Q: The target is a TonB family protein from the Klebsiella/Raoultella group: MPVRISCPSPYYPVSAMANKISGTVTYSAEVNEKGEVTSVDTTGTEIFFRETRSAIRKCKFEPGRPGVARGIIRFRPYQP

The starting design is a 79-residue minibinder: SPEEELDRLIERLDPRQRENFRHIKREVARLAREAAAAGESPGAVAAQKADLHRKMREAIREILRTGKGPSVDAPGLQQ

Modelled complex:
């Protein structure tokens, strides 16, 4: 089980902001022995995939615990 | 100018939303460069950019008025 040190939060995509689109992304990130993300798969709301992959690729994990890190990201046009 | 107004509106946002909209503005510039590289006329590129900047100003004014804006809920990620 990879142990996360840090990850940046994704930005809101231009087209989603312009059209007030909300959605979710489920991601799976492969983490190597050095704690580096080597690949990212995304499912869910496609308009958010690029910003999600960009952010998750910059995550840093503890070395020596390779595997797959999974998560869900919710993109909302407003927050009560 | 409309772009100067956009910059002033961005500066009024809280730090998280300000960073978000500065990123969006950079993405608008990237889209304009890509459209020009794909052969779209300078007039069409300028109109598309202006339209996106107008939507940004509208969104920011709504955020400032209501306190409600786009957000990313990413458990365990830095903000």
């Amino acid at each position: 089980m990879p142990v996360r040190i840090s990850c940046p939060s994704p930005y809101y995509p231009v087209s989603a902001m312009a059209n007030k689109i909300s959605g979710t992304v489920t991601y799976s990130a492969e983490v190597n022995e050095k704690g580096e993300v080597t690949s990212v798969d995304t499912t869910g709301t496609e308009i958010f995939f690029r910003e999600t992959r960009s952010a998750i690729r910059k995550c840093k994990f503890e070395p020596g615990r390779p595997g797959v890190a999974r998560g869900i990201i919710r993109f909302r046009p407003y927050q009560p | 100018s409309p772009e100067e107004e956009l910059d002033r509106l961005i500066e009024r946002l809280d730090p998280r939303q300000r960073e978000n909209f500065r990123h969006i503005k950079r993405e608008v510039a990237r889209l304009a460069r890509e459209a020009a590289a794909a052969g779209e006329s300078p007039g069409a590129v300028a109109a598309q950019k202006a339209d996106l900047h107008r939507k940004m100003r509208e969104a920011i004014r709504e955020i400032l008025r209501t306190g409600k804006g786009p957000s990313v809920d990413a458990p365990g990620l830095q903000q």

Where do they meet?

A: The binder's second helix lies against target Y11, Y12, V14, M17 and E51, and its third helix reaches target A18. A short binder strand pairs backbone to backbone with target R74 and R76, and the tail runs past target R4, C7 and I73. All structures and binding effects here, however plausible, are predictions rather than measurements.

Q: What does N to I at position 20 do?

A: Predicted affinity decreases, so the starting design remains the baseline. N20, in the binder's second helix, hydrogen-bonds to the backbone of target Y12. Isoleucine yields no reliable model of the complex, perhaps because a branched, oily side chain sits poorly beside polar backbone atoms.

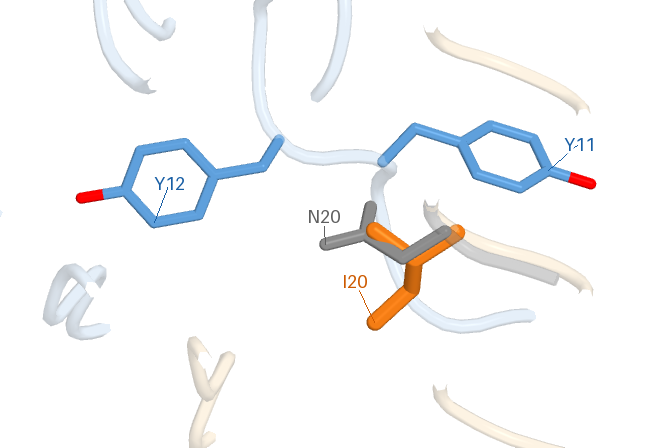
N to I at position 20 near target Y11 and Y12, with the old side chain gray, the new one orange and target residues blue. In every panel, a dashed line is a polar contact in that particular model; the description keeps to bonds found in a majority of the models.

Q: And K to Q at position 68?

A: The change is predicted to be helpful and is kept. Either residue in this binder loop only grazes target Y78 and Q79. A positive charge is removed, but the contacts don't explain the gain.

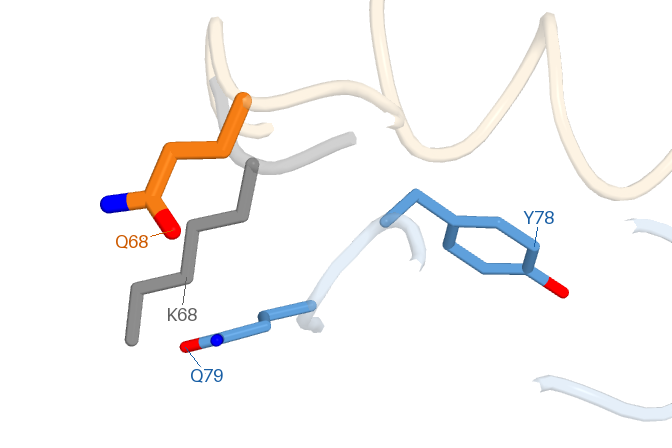
K to Q at position 68, with target Y78 and Q79.

Q: How about I to L at position 24?

A: The modelled interface deteriorates, and isoleucine stays. From the second helix it rests against target V14 and M17. Leucine touches both and adds target P13, so side-chain shape may matter more here than extra contact.

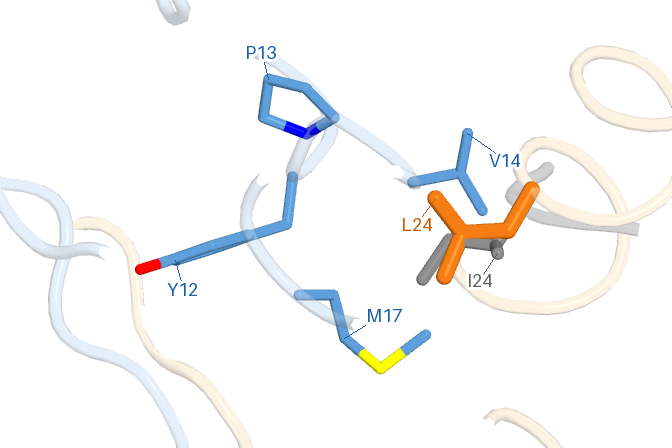
I to L at position 24, with target Y12, P13, V14 and M17.

Q: What follows from P to A at position 75?

A: This variant is predicted to bind more weakly and is dropped. Both residues merely brush target I72, but with alanine, neighbouring binder A74 loses its packing against target I73. Proline's rigid ring may hold this loop in place.

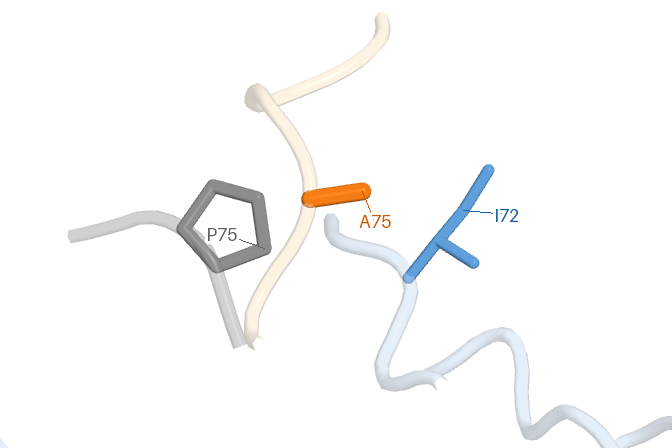
P to A at position 75, beside target I72.

Q: What about E to I at position 27?

A: Predicted affinity decreases sharply, so glutamate remains. Binder E27, in the second helix, lies against target V14 and near the like charge of target E51. Isoleucine would remove that repulsion, yet it gives no dependable bound structure. The position may need a polar or charged group.

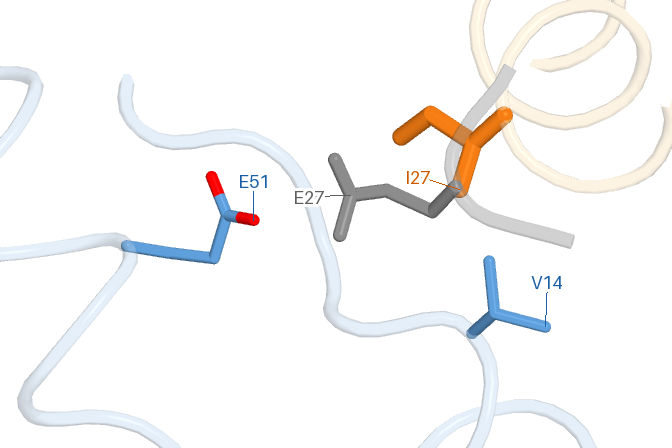
E to I at position 27, with target V14 and E51.

Q: And H to Y at position 23?

A: The modelled interface improves, making this the baseline. Like histidine, tyrosine on the second helix lies against target Y11 and E51 and hydrogen-bonds to E51. Elsewhere, binder M56 now meets target M17, and binder D73 forms a salt bridge with target R76. The longer side chain may seat the binder more favorably.

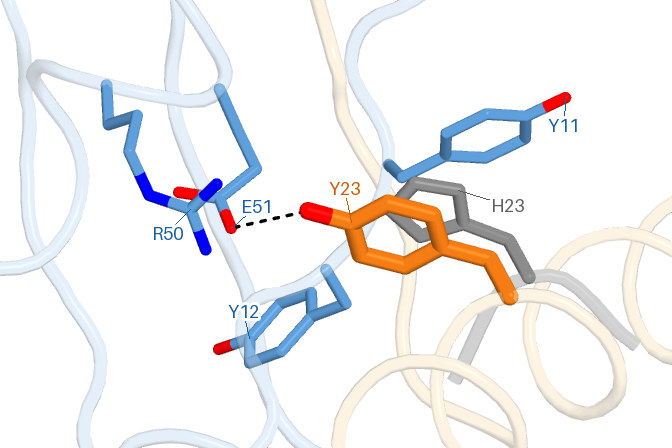
H to Y at position 23, with target Y11, Y12, R50 and E51.

Q: What happens with N to Q at position 20?

A: Predicted affinity is about the same, and asparagine stays. Glutamine keeps the hydrogen bond to the target Y12 backbone and packs against Y11 and Y12. Binder I63 gains contact with target Y78, but the previous round's M56 contact and D73 salt bridge vanish, possibly cancelling any benefit.

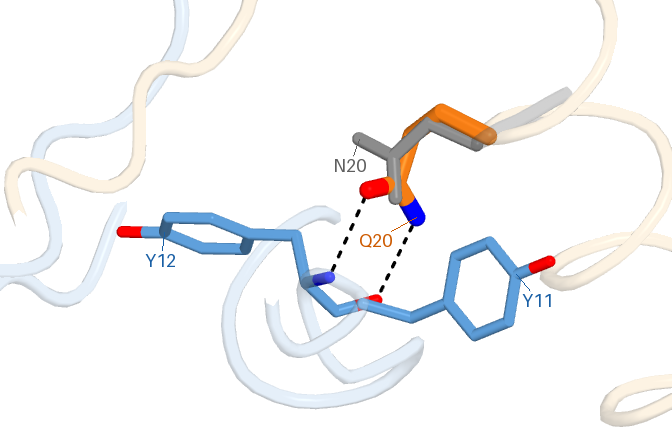
N to Q at position 20, with target Y11 and Y12.

Q: And Y to F at position 23?

A: This is predicted to be very harmful, so tyrosine is retained. No trustworthy binding arrangement emerges. Phenylalanine keeps the ring but lacks the hydroxyl, suggesting that the hydrogen bond to target E51 is important.

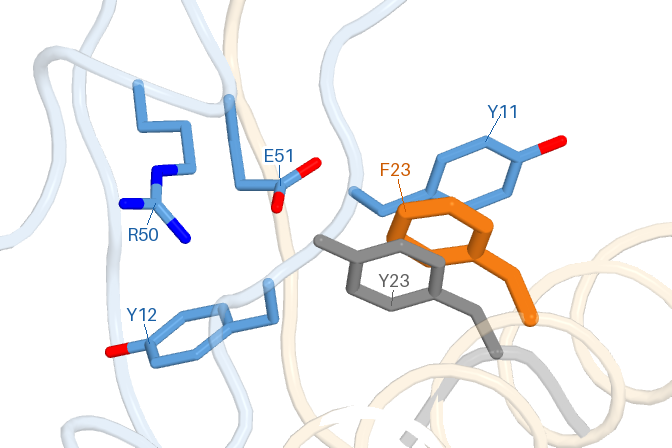
Y to F at position 23, with target Y11, Y12, R50 and E51.

Q: What about L to Y at position 52 together with P to L at position 70?

A: Predicted affinity increases, and both changes enter the baseline. In the third helix, Y52 keeps leucine's contact with target V14 and adds A18. In the loop before the binder's strand, proline touches target Y12 and Y78, whereas L70 touches Y12, M17 and P77. Binder I63 also gains target Y78, while the D73 salt bridge is lost. Fuller coverage of this nonpolar surface may explain the gain, but neither change can be credited alone.

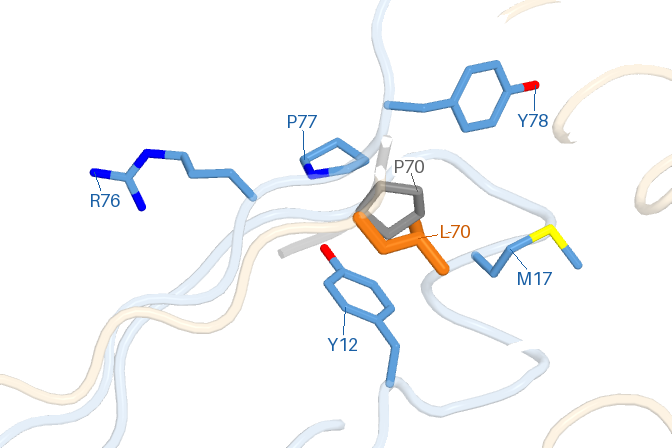
P to L at position 70, with target Y12, M17, R76, P77 and Y78.

Q: And Y to F at position 52 with Q to Y at position 79?

A: The pair is predicted to be harmless but brings no gain, so the baseline stands. F52 still covers target V14 and A18, suggesting that this hydroxyl is dispensable. At the binder's tip, position 79 trades a glancing contact with target R4 for one with S9.

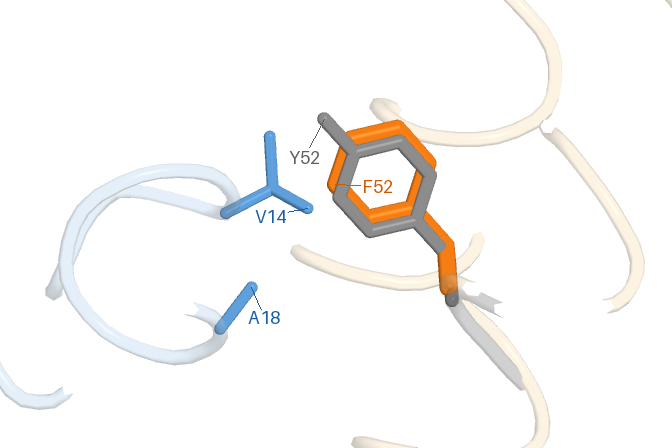
Y to F at position 52, with target V14 and A18.

Q: What does Y to N at position 23 do?

A: The design is predicted to bind far more weakly and is set aside. Asparagine still touches target Y11 but loses both the packing and the hydrogen bond with E51, probably because it is too short. New contacts from binder R16 to target S9 and binder L77 to target R4 don't compensate.

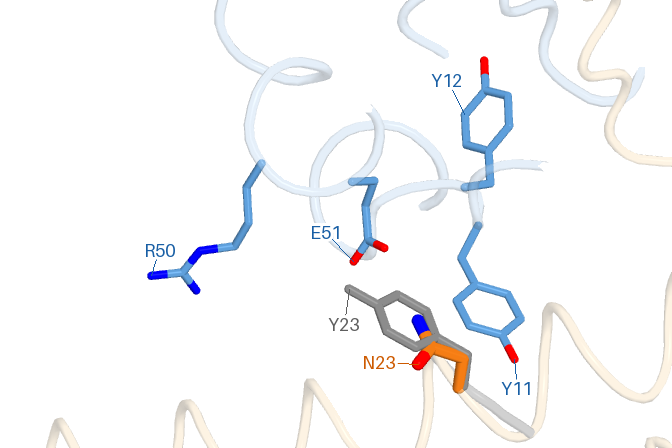
Y to N at position 23, with target Y11, Y12, R50 and E51.

Q: How does N to S at position 20 fare?

A: Predicted affinity holds roughly steady, and the baseline is unchanged. Serine loses asparagine's packing and hydrogen bond with target Y12 and only skims Y11, while binder L70 picks up target Y78. That hydrogen bond therefore seems optional, and its loss alone is unlikely to explain the isoleucine result.

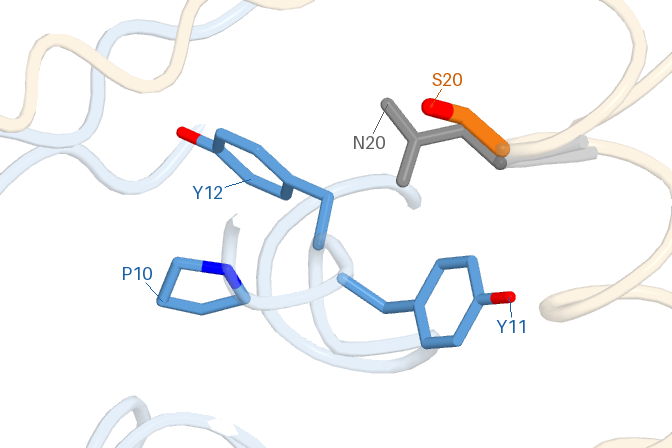
N to S at position 20, with target P10, Y11 and Y12.

Q: And L to E at position 77?

A: The change is predicted to be neutral and isn't kept. Leucine in the binder's tail nestles against target C7, Y27 and I56, whereas glutamate lies against target R4. Binder A74 loses its contact with target I73, and binder G76 its backbone hydrogen bond to R4. The contacts don't explain why these losses cost so little.

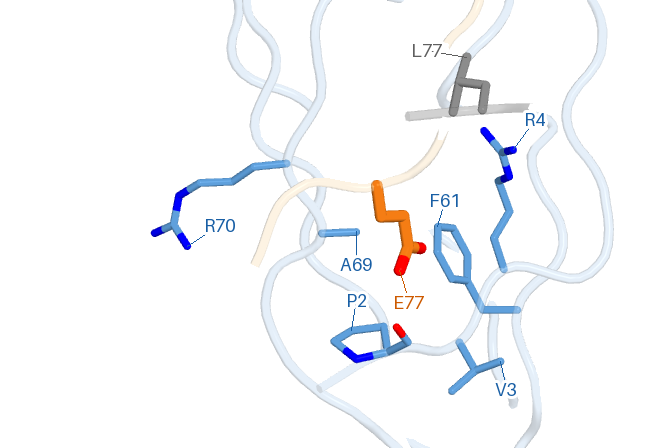
L to E at position 77, with the old binder laid onto the new pose, near target P2, V3, R4, F61, A69 and R70.

Q: What about F to N at position 21?

A: The modelled interface deteriorates severely, and phenylalanine stays. Its ring projects from the second helix onto target M17, while the asparagine variant cannot be placed with confidence. A small polar amide is probably a poor partner for methionine's greasy side chain.

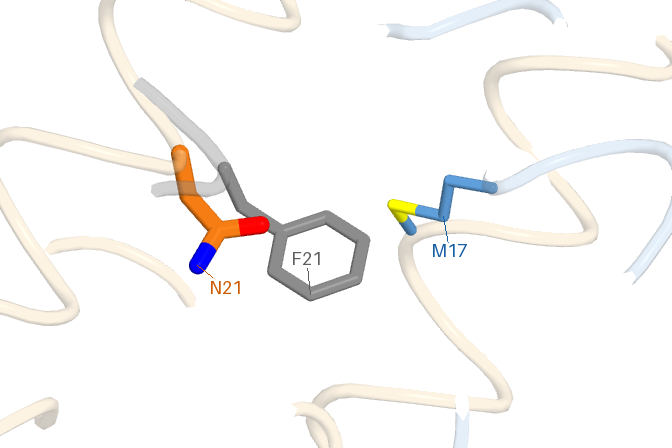
F to N at position 21, beside target M17.

Q: And N to D at position 20?

A: Predicted affinity decreases steeply, so the change is discarded. There is no convincing bound model to inspect. Aspartate resembles asparagine in size but cannot donate a side-chain hydrogen bond to the target Y12 backbone. Since serine manages without that bond, negative charge beside the backbone is the likelier problem.

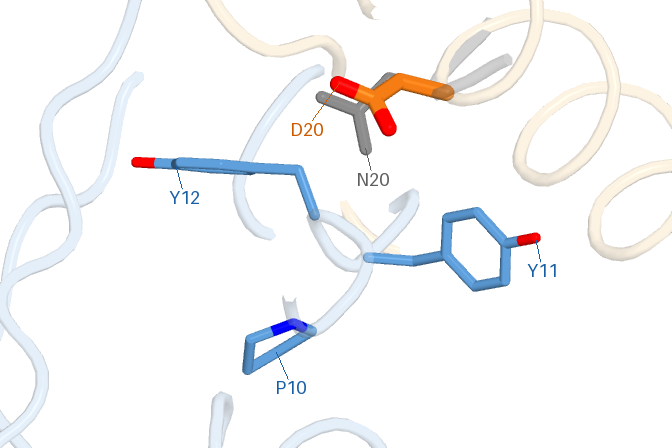
N to D at position 20, with the variant laid onto the earlier design's pose, near target P10, Y11 and Y12.

Q: What does D to I at position 73 do?

A: It is predicted to be harmless, without improving on the baseline, and aspartate stays. Both residues pair with target R74 through the backbone of the binder's strand, which may be why such different side chains serve equally.

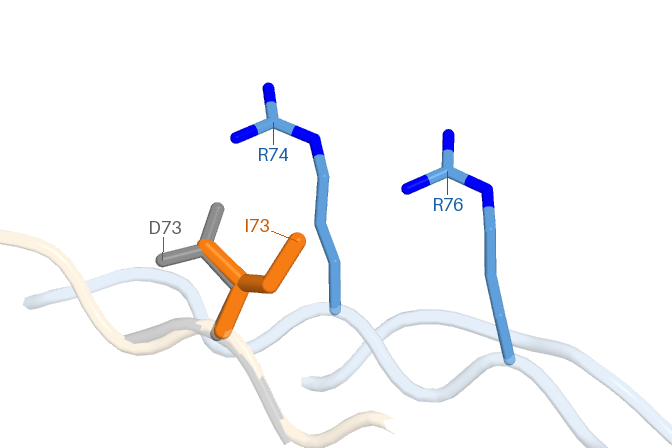
D to I at position 73, with target R74 and R76.

Q: Which design comes out best overall?

A: The one carrying H to Y at position 23, L to Y at 52, K to Q at 68 and P to L at 70. It has a confidently modelled interface and is predicted to bind far more tightly than the start.

Its sequence is: SPEEELDRLIERLDPRQRENFRYIKREVARLAREAAAAGESPGAVAAQKADYHRKMREAIREILRTGQGLSVDAPGLQQ

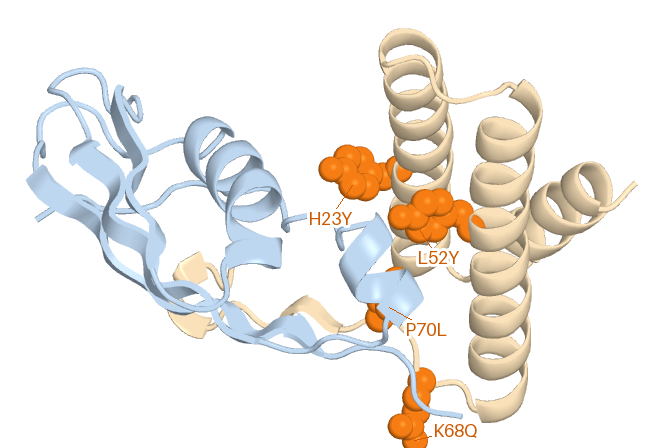
The whole final complex, with the target pale blue, the binder pale orange and side chains that differ from the start as orange spheres.

Q: So what does this target want from a binder?

A: The predictions favor a second helix with tyrosine at 23, able to reach and hydrogen-bond to target E51, and with nonpolar F21 and I24 covering the target's V14 and M17 patch. Binder position 20 suits an uncharged polar residue. Position 27 does better with glutamate, which in the final model forms a salt bridge with target R50.

Around that core, they favor an aromatic residue at 52 together with leucine at 70, glutamine at 68, proline at 75 and a strand paired with target R74 and R76. Binder positions 73, 77 and 79 appear more forgiving. The predictions argue against isoleucine or aspartate at 20, asparagine at 21, phenylalanine or asparagine at 23, leucine at 24, isoleucine at 27 and alanine at 75.